# Interface substitutions in a minibinder for a YugN-like protein

Target, a YugN-like family protein from Bacillales, possibly a single domain of it: MKIENTGFENERVELSRLTDIMEDLGFDLAGQWDYERVTFDRKFETKEGTFYLRLQGYAVEGDIGGSHAIINLMTPLLGKHYYPHGVEYGEGETFPSNIVSTSTSLLKQAKERMDSIK

Starting binder, 74 residues: SREERRKAFLAEFRKRNQPIFEEIAARVVEFFGKDMSEAEIRERAESQLIYHNFPQDEESLAAMENAIRRAIAQ

This is the structural model for those sequences.
């Protein structure tokens, strides 16, 4: 599920600043790094299942493994984990209302912090 | 150029990881069955690229969709 209207799509931010903000909000930098893409995940373990809030971006200046990178952010995603095949992010997935509201709140906090460093 | 570097990276990524795409596609078909519509195939392919933190460009999505179609045909 795409989380629309968060102000993240095409927002640009320096990677080290982005990383600090997202880690402070409980996101982890996901694996499979390459020189152009970055992914942050926030896991929710609940009685109704395991869910992931994902924020992705790609470098428009510099490289992820270098000393400096400017990241263009993509629309955040919410997904549900299914054993054994993985996480489903499609629009056909349904989510508990508290997971959606918590995710929206975290994204608003992240957006406010990104705006304050401009 | 950055665009040329990205295009070359993505082409090489798909070439090197095609066996993994086929493996993933087989698991998708095992779980969802062979009756998926084209819209469902696209949705599941996109979710797998996201889940595995793979490139999500149009060519990678098409490659995953085609891997799922091949697994359905088997």
């Amino acid at each position: 599920m795409k989380i629309e209207n968060t102000g993240f799509e095409n927002e640009r931010v320096e990677l080290s600043r982005l990383t600090d903000i997202m880690e402070d909000l409980g996101f982890d930098l996901a694996g499979q790094w390459d020189y152009e893409r970055v992914t942050f995940d926030r896991k929710f373990e609940t009685k109704e299942g395991t869910f992931y809030l994902r924020l992705q971006g790609y470098a428009v200046e510099g490289d992820i493994g270098g000393s400096h990178a400017i990241i263009n952010l993509m629309t955040p995603l919410l997904g549900k984990h299914y054993y054994p095949h993985g996480v489903e992010y499609g629009e056909g997935e349904t989510f508990p209302s508290n997971i959606v509201s918590t995710s929206t709140s975290l994204l608003k906090q992240a957006k406010e912090r990104m705006d304050s460093i401009k | 150029s950055r665009e040329e570097r990205r295009k070359a990276f993505l082409a090489e990524f798909r070439k090197r990881n095609q066996p993994i795409f086929e493996e993933i596609a087989a698991r998708v078909v095992e779980f969802f069955g062979k009756d998926m519509s084209e819209a469902e195939i696209r949705e599941r392919a996109e979710s797998q690229l996201i889940y595995h933190n793979f490139p999500q460009d149009e060519e990678s999505l098409a490659a995953m969709e085609n891997a799922i179609r091949r697994a359905i045909a088997q």

The site spans several target strands and their adjoining loops, with a mix of charged, aromatic and aliphatic side chains. All structures and effects come from comparing computer predictions, and none is measured. The starting binder, which the modelling cannot place reliably on the target, is the first lead.

## 1. Arg6 to isoleucine

With isoleucine in place of Arg6, in its first helix, the binder is predicted to bind less strongly. A charged side chain becomes a branched hydrocarbon, but neither design docks reliably, so contacts cannot explain the result. The starting binder remains the current lead.

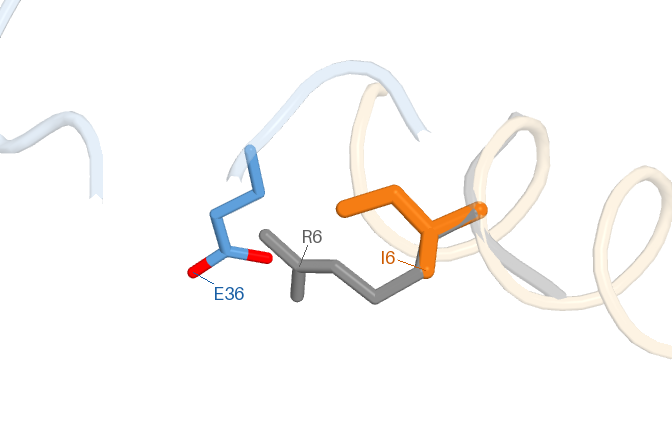
Isoleucine (new, orange) in place of Arg6 (old, gray) near target Glu36 (blue), with the old binder laid onto the new pose. Dashes in these pictures mark polar contacts in a single prediction; only those that persist from model to model count as bonds in the text.

## 2. Pro55 to arginine

Arginine in place of Pro55, in a binder loop, is set against the current lead, and the predicted advantage goes to the lead. Replacing proline frees the backbone, but the docking stays uncertain and offers no explanation. The substitution is dropped.

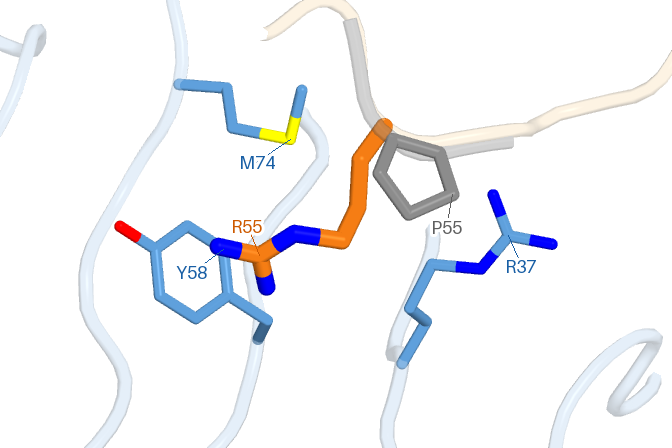
Arginine in place of Pro55 near target Arg37, Tyr58 and Met74, with the old binder laid onto the new pose.

## 3. Gln48 to arginine

Arginine in place of Gln48, in the second helix, greatly improves predicted binding. The binder now takes a defined position. Arg48 forms a salt bridge with target Glu88, lies against and hydrogen bonds to His85, and bonds to the backbone of His85 and Val87. Its long, positive side chain appears well suited to a strand offering both an acid and backbone oxygens. This variant becomes the current lead.

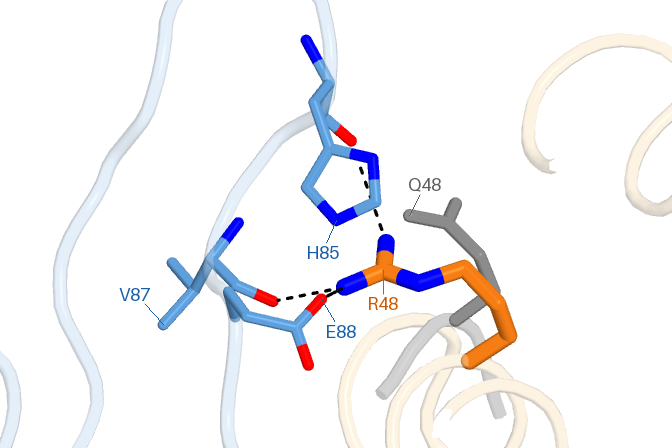
Arginine in place of Gln48, with target His85, Val87 and Glu88.

## 4. Asn53 to threonine

If the binder carries threonine in place of loop residue Asn53, it is expected to bind less strongly. Asparagine hydrogen bonds to target Thr39 and the Gly31 backbone, whereas threonine keeps only the bond from its own backbone to Arg37. In this setting, the shorter side chain seems to find no replacement partner. The lead is unchanged.

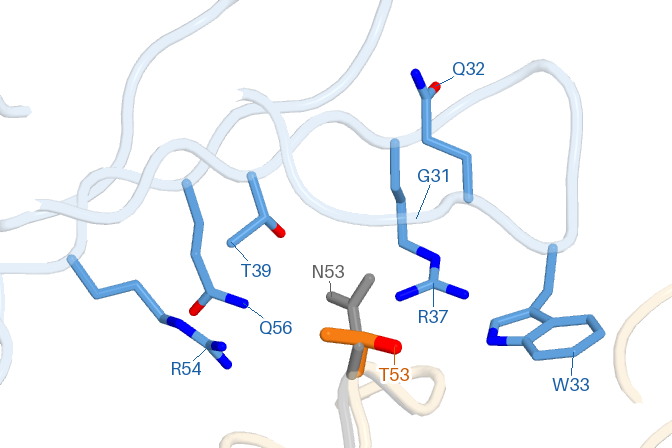
Threonine in place of Asn53, with target Gly31, Trp33, Arg37 and Thr39.

## 5. Leu10 to serine and Asn53 to threonine

Serine in place of Leu10, together with threonine in place of Asn53, has the predicted advantage over the current lead. Thr53 again gives up target Gly31 and Thr39 and keeps Arg37, but now hydrogen bonds to Trp33. Binder Arg6 takes over from Arg2 in bonding to the target Ala59 backbone, while binder Glu43 and Ser47 lose packing against Glu91 and Tyr89, respectively.

Position 10, in the first helix, has no consistent target contact with either residue. Since threonine alone fares worse, serine probably helps indirectly, perhaps by shifting how the binder sits. Both substitutions are carried forward.

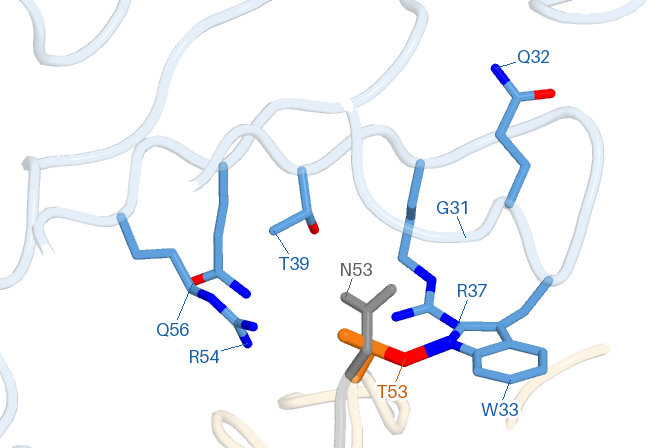
Threonine in place of Asn53 in the double variant, with target Gly31, Trp33, Arg37 and Thr39.

## 6. Arg48 to glutamine

Restoring glutamine in place of Arg48 sharply reduces predicted binding. The salt bridge to target Glu88 and the hydrogen bonds to His85 and the Val87 backbone give way to glancing contact. Glutamine can also donate hydrogen bonds, so the loss suggests that reach and charge matter here. Arg48 is retained.

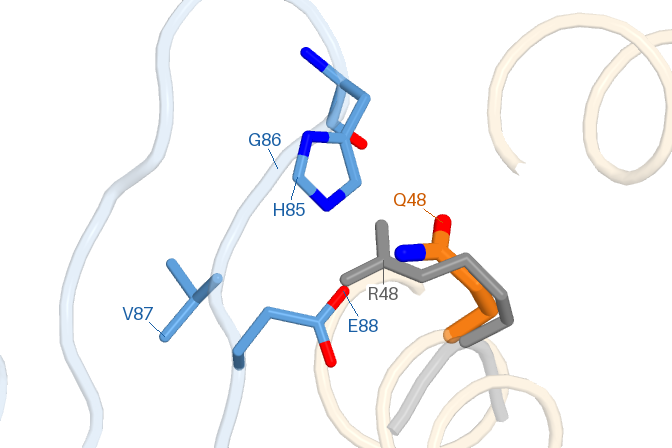
Glutamine in place of Arg48, with target His85 through Glu88.

## 7. Arg2 to methionine

Given methionine in place of Arg2, the binder is predicted to bind much less strongly. At the start of the first helix, arginine pairs with target Glu36 and Asp63, bonds to the Gly62 backbone and rests against Ala59 and Val60. Methionine keeps only packing with Glu36 and Ala59. A long neutral chain apparently cannot stand in for a positive charge on this acidic patch, and Arg2 stays.

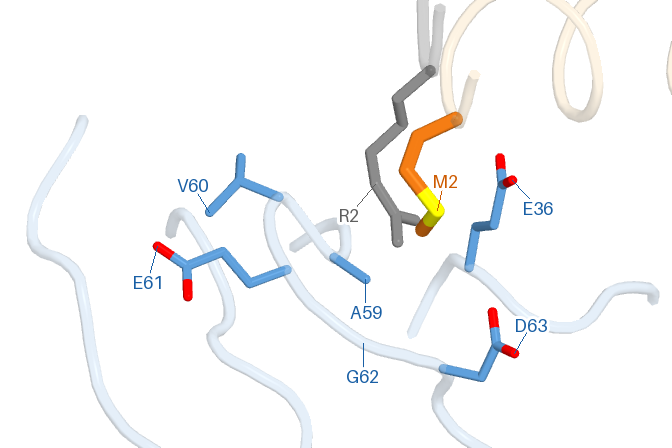
Methionine in place of Arg2, with target Glu36 and Ala59 through Asp63.

## 8. Ser47 to glycine and Gln56 to leucine

Between the current lead and a variant with glycine in place of Ser47 and leucine in place of Gln56, the prediction strongly favors the lead. Ser47, in the second helix, hydrogen bonds to target Glu88 and the Tyr89 backbone, which glycine merely brushes. In the loop, leucine loses the hydrogen bond between binder Gln56 and the target's own Gln56.

New contacts from binder Arg2 to the target Val60 backbone and from binder Glu43 to Glu91 do not compensate. Either substitution could be responsible, and glycine may also loosen the helix. Neither is kept.

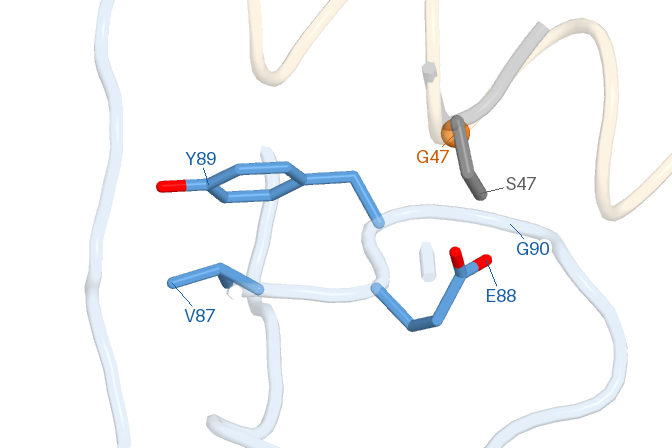
Glycine in place of Ser47, with target Val87 through Gly90.

## 9. Arg44 to tyrosine

Tyrosine in place of Arg44, in the second helix, does essentially nothing to predicted binding. Arginine forms salt bridges with target Glu88 and Glu93, while tyrosine only grazes Glu88. Meanwhile, binder Ser47 and Tyr51 gain packing against target Tyr89, and Arg48 gains a bond to the His85 backbone. These gains may offset the loss, or the salt bridges may contribute little. The lead keeps Arg44.

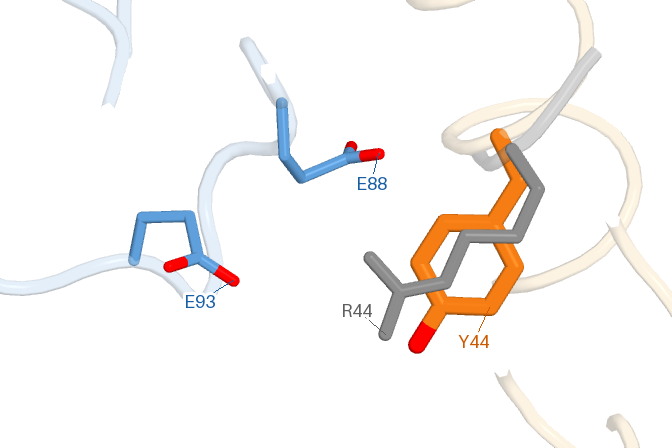
Tyrosine in place of Arg44, with target Glu88 and Glu93.

## 10. Ile50 to asparagine and Pro55 to tyrosine

With asparagine in place of Ile50 and tyrosine in place of Pro55, the binder is expected to bind far less strongly. Ile50, in the second helix, sits against target Leu77 and Tyr89. Asparagine loses Leu77, keeps Tyr89 and the backbone bond to Arg54, and adds hydrogen bonds to target Arg54 and Gln56. Tyr55 bonds to target Asp34 and leans on Arg37, which proline hardly reaches.

Added hydrogen bonds thus do not ensure a better prediction. Lost hydrophobic packing or lost loop rigidity could outweigh them, but the effects cannot be separated. Both substitutions are dropped.

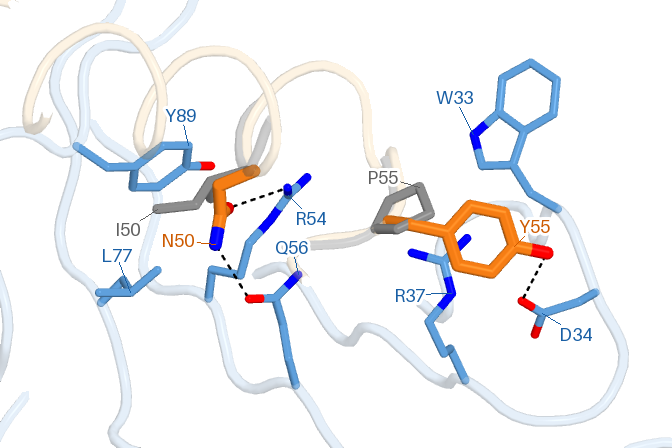
Asparagine in place of Ile50 and tyrosine in place of Pro55, with target Asp34, Arg37, Arg54, Gln56, Leu77 and Tyr89.

## 11. Phe32 to leucine and Tyr51 to histidine

Leucine in place of Phe32, combined with histidine in place of Tyr51, leaves the predicted advantage with the current lead. Phe32, in the first helix, lies against target His85 and Glu88, whereas leucine makes only faint contact with His85. In the second helix, histidine preserves tyrosine's packing with target Gly86 and Val87 and adds a bond to the Val87 backbone. The lost aromatic contact is a plausible cause, though this pair cannot establish it. Neither is kept.

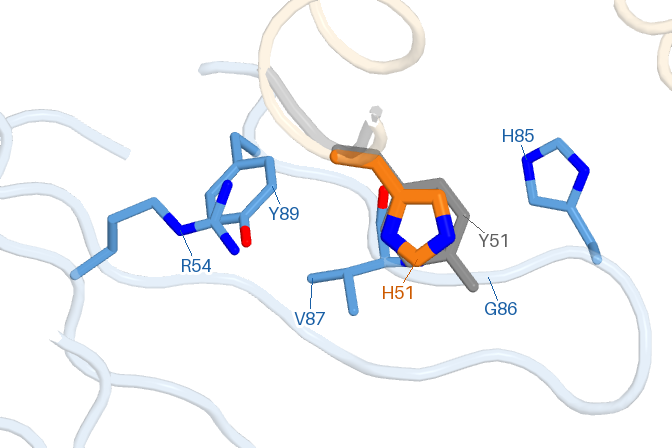
Histidine in place of Tyr51, with target Arg54, Gly86, Val87 and Tyr89.

## 12. Arg48 to histidine

Histidine in place of Arg48 greatly reduces predicted binding. Where arginine engages target His85, Val87 and Glu88, the variant has no reliable docking at all. Histidine is shorter and mostly neutral, so it probably shares glutamine's shortcomings. The lead stands.

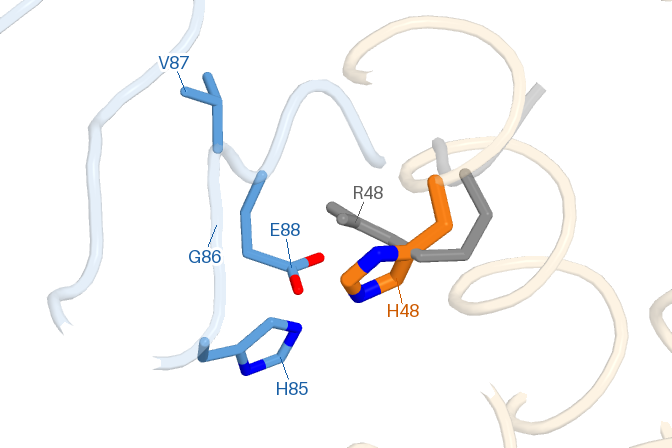
Histidine in place of Arg48, with target His85 through Glu88.

## 13. His52 to tryptophan

If tryptophan is put in place of His52, at the end of the second helix, the binder is predicted to bind much less strongly. Both residues make only marginal contact with target Trp33, so the contacts do not account for the loss. His52 is retained.

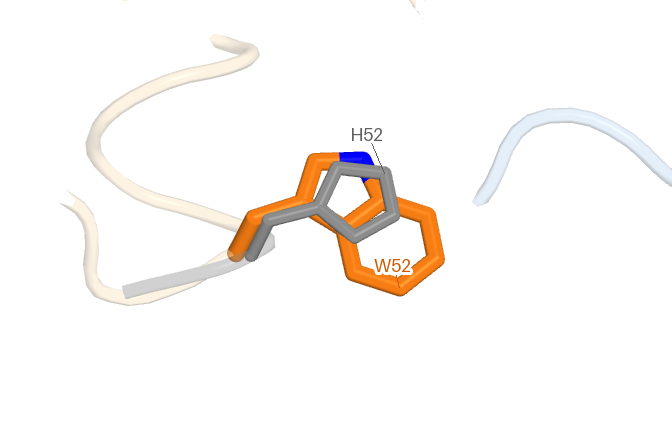
Tryptophan in place of His52, with no target residue close enough to be drawn.

## 14. Arg48 to leucine and Ile50 to valine

Against leucine in place of Arg48 and valine in place of Ile50, the current lead holds a large predicted advantage. The variant cannot be placed with confidence. Leucine lacks arginine's charge and hydrogen-bond donors, and valine offers less hydrocarbon to target Leu77 and Tyr89. The earlier replacements of Arg48 suggest that its loss could suffice, leaving valine's effect unknown. Both are dropped.

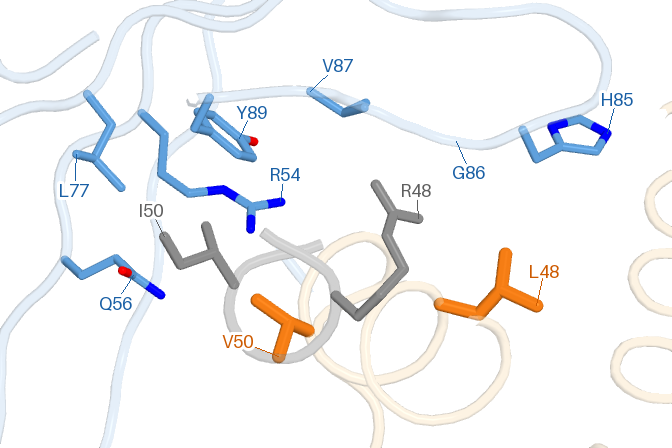
Leucine in place of Arg48 and valine in place of Ile50, with target Leu77, His85, Val87 and Tyr89.

## 15. Phe32 to threonine

Threonine in place of Phe32 severely reduces predicted binding. The ring that rests on target His85 and Glu88 is gone, and the docking becomes uncertain. Together with the leucine-containing variant, this suggests that a large aromatic side chain suits the position, whether through target contact or support of the binder's fold. Phe32 stays.

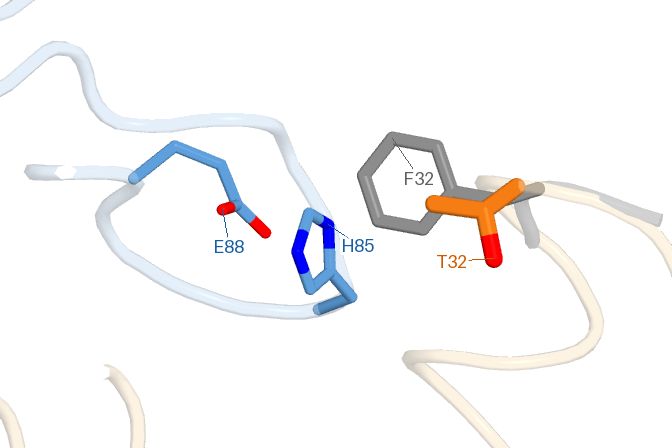
Threonine in place of Phe32, with target His85 and Glu88.

## 16. Tyr51 to aspartate

With aspartate in place of Tyr51, the binder is expected to bind more strongly. Aspartate gives up packing with target Gly86, stays against Val87 and adds a hydrogen bond to the Val87 backbone. That bond may explain the gain. Histidine makes one too, but any benefit could be masked by the accompanying substitution of Phe32. This variant becomes the current lead.

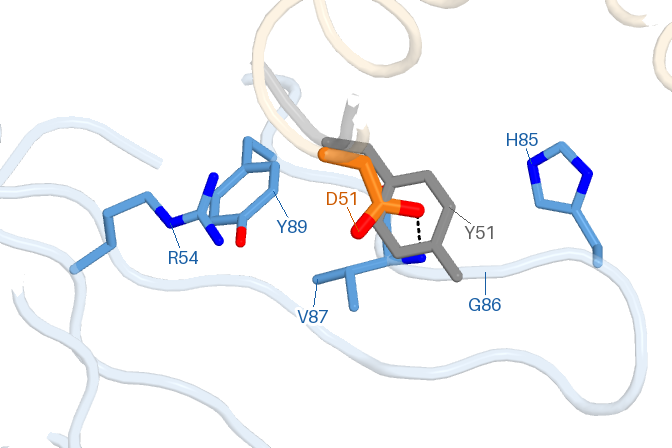
Aspartate in place of Tyr51, with target Arg54, Gly86, Val87 and Tyr89.

## The best design and what the predictions favor

The best design carries Ser10, Arg48, Asp51 and Thr53. It has a confidently modelled interface and is predicted to bind far more strongly than the starting binder.

Final binder: SREERRKAFSAEFRKRNQPIFEEIAARVVEFFGKDMSEAEIRERAESRLIDHTFPQDEESLAAMENAIRRAIAQ

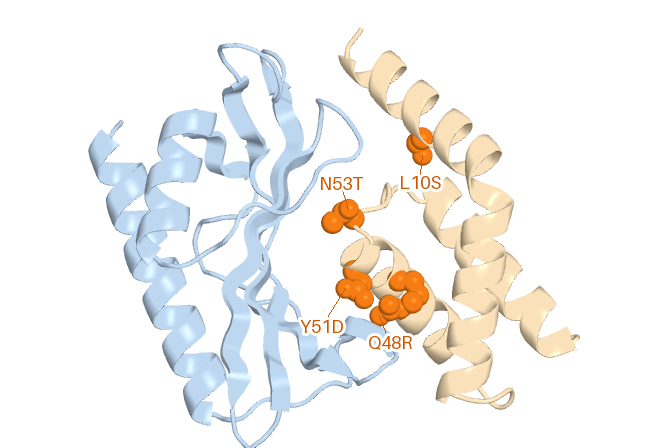
The whole final complex, with the target pale blue, the binder pale orange and the side chains that differ from the start as orange spheres.

The predictions favor a binder that grips the target strand from His85 to Tyr89. Position 48 calls for arginine, which reaches both Glu88 and the strand backbone. Phenylalanine at 32 covers His85, and aspartate at 51 meets the Val87 backbone. Serine at 47 and isoleucine at 50 add polar and hydrophobic contacts, although their replacements appear only in double variants.

A second anchor is the acidic patch of target Glu36 and Asp63, which favors arginine at binder position 2 and also pairs with binder Arg5. Target Trp33 is packed by binder Phe9, Phe13 and Phe54 and hydrogen bonds to Thr53, a residue favored only alongside Ser10.

The predictions argue against removing the charge at 2 or 48, shrinking Phe32, placing tryptophan at 52, and combining polar Asn50 with Tyr55. Not every salt bridge is essential, since position 44 accepts tyrosine with little predicted change.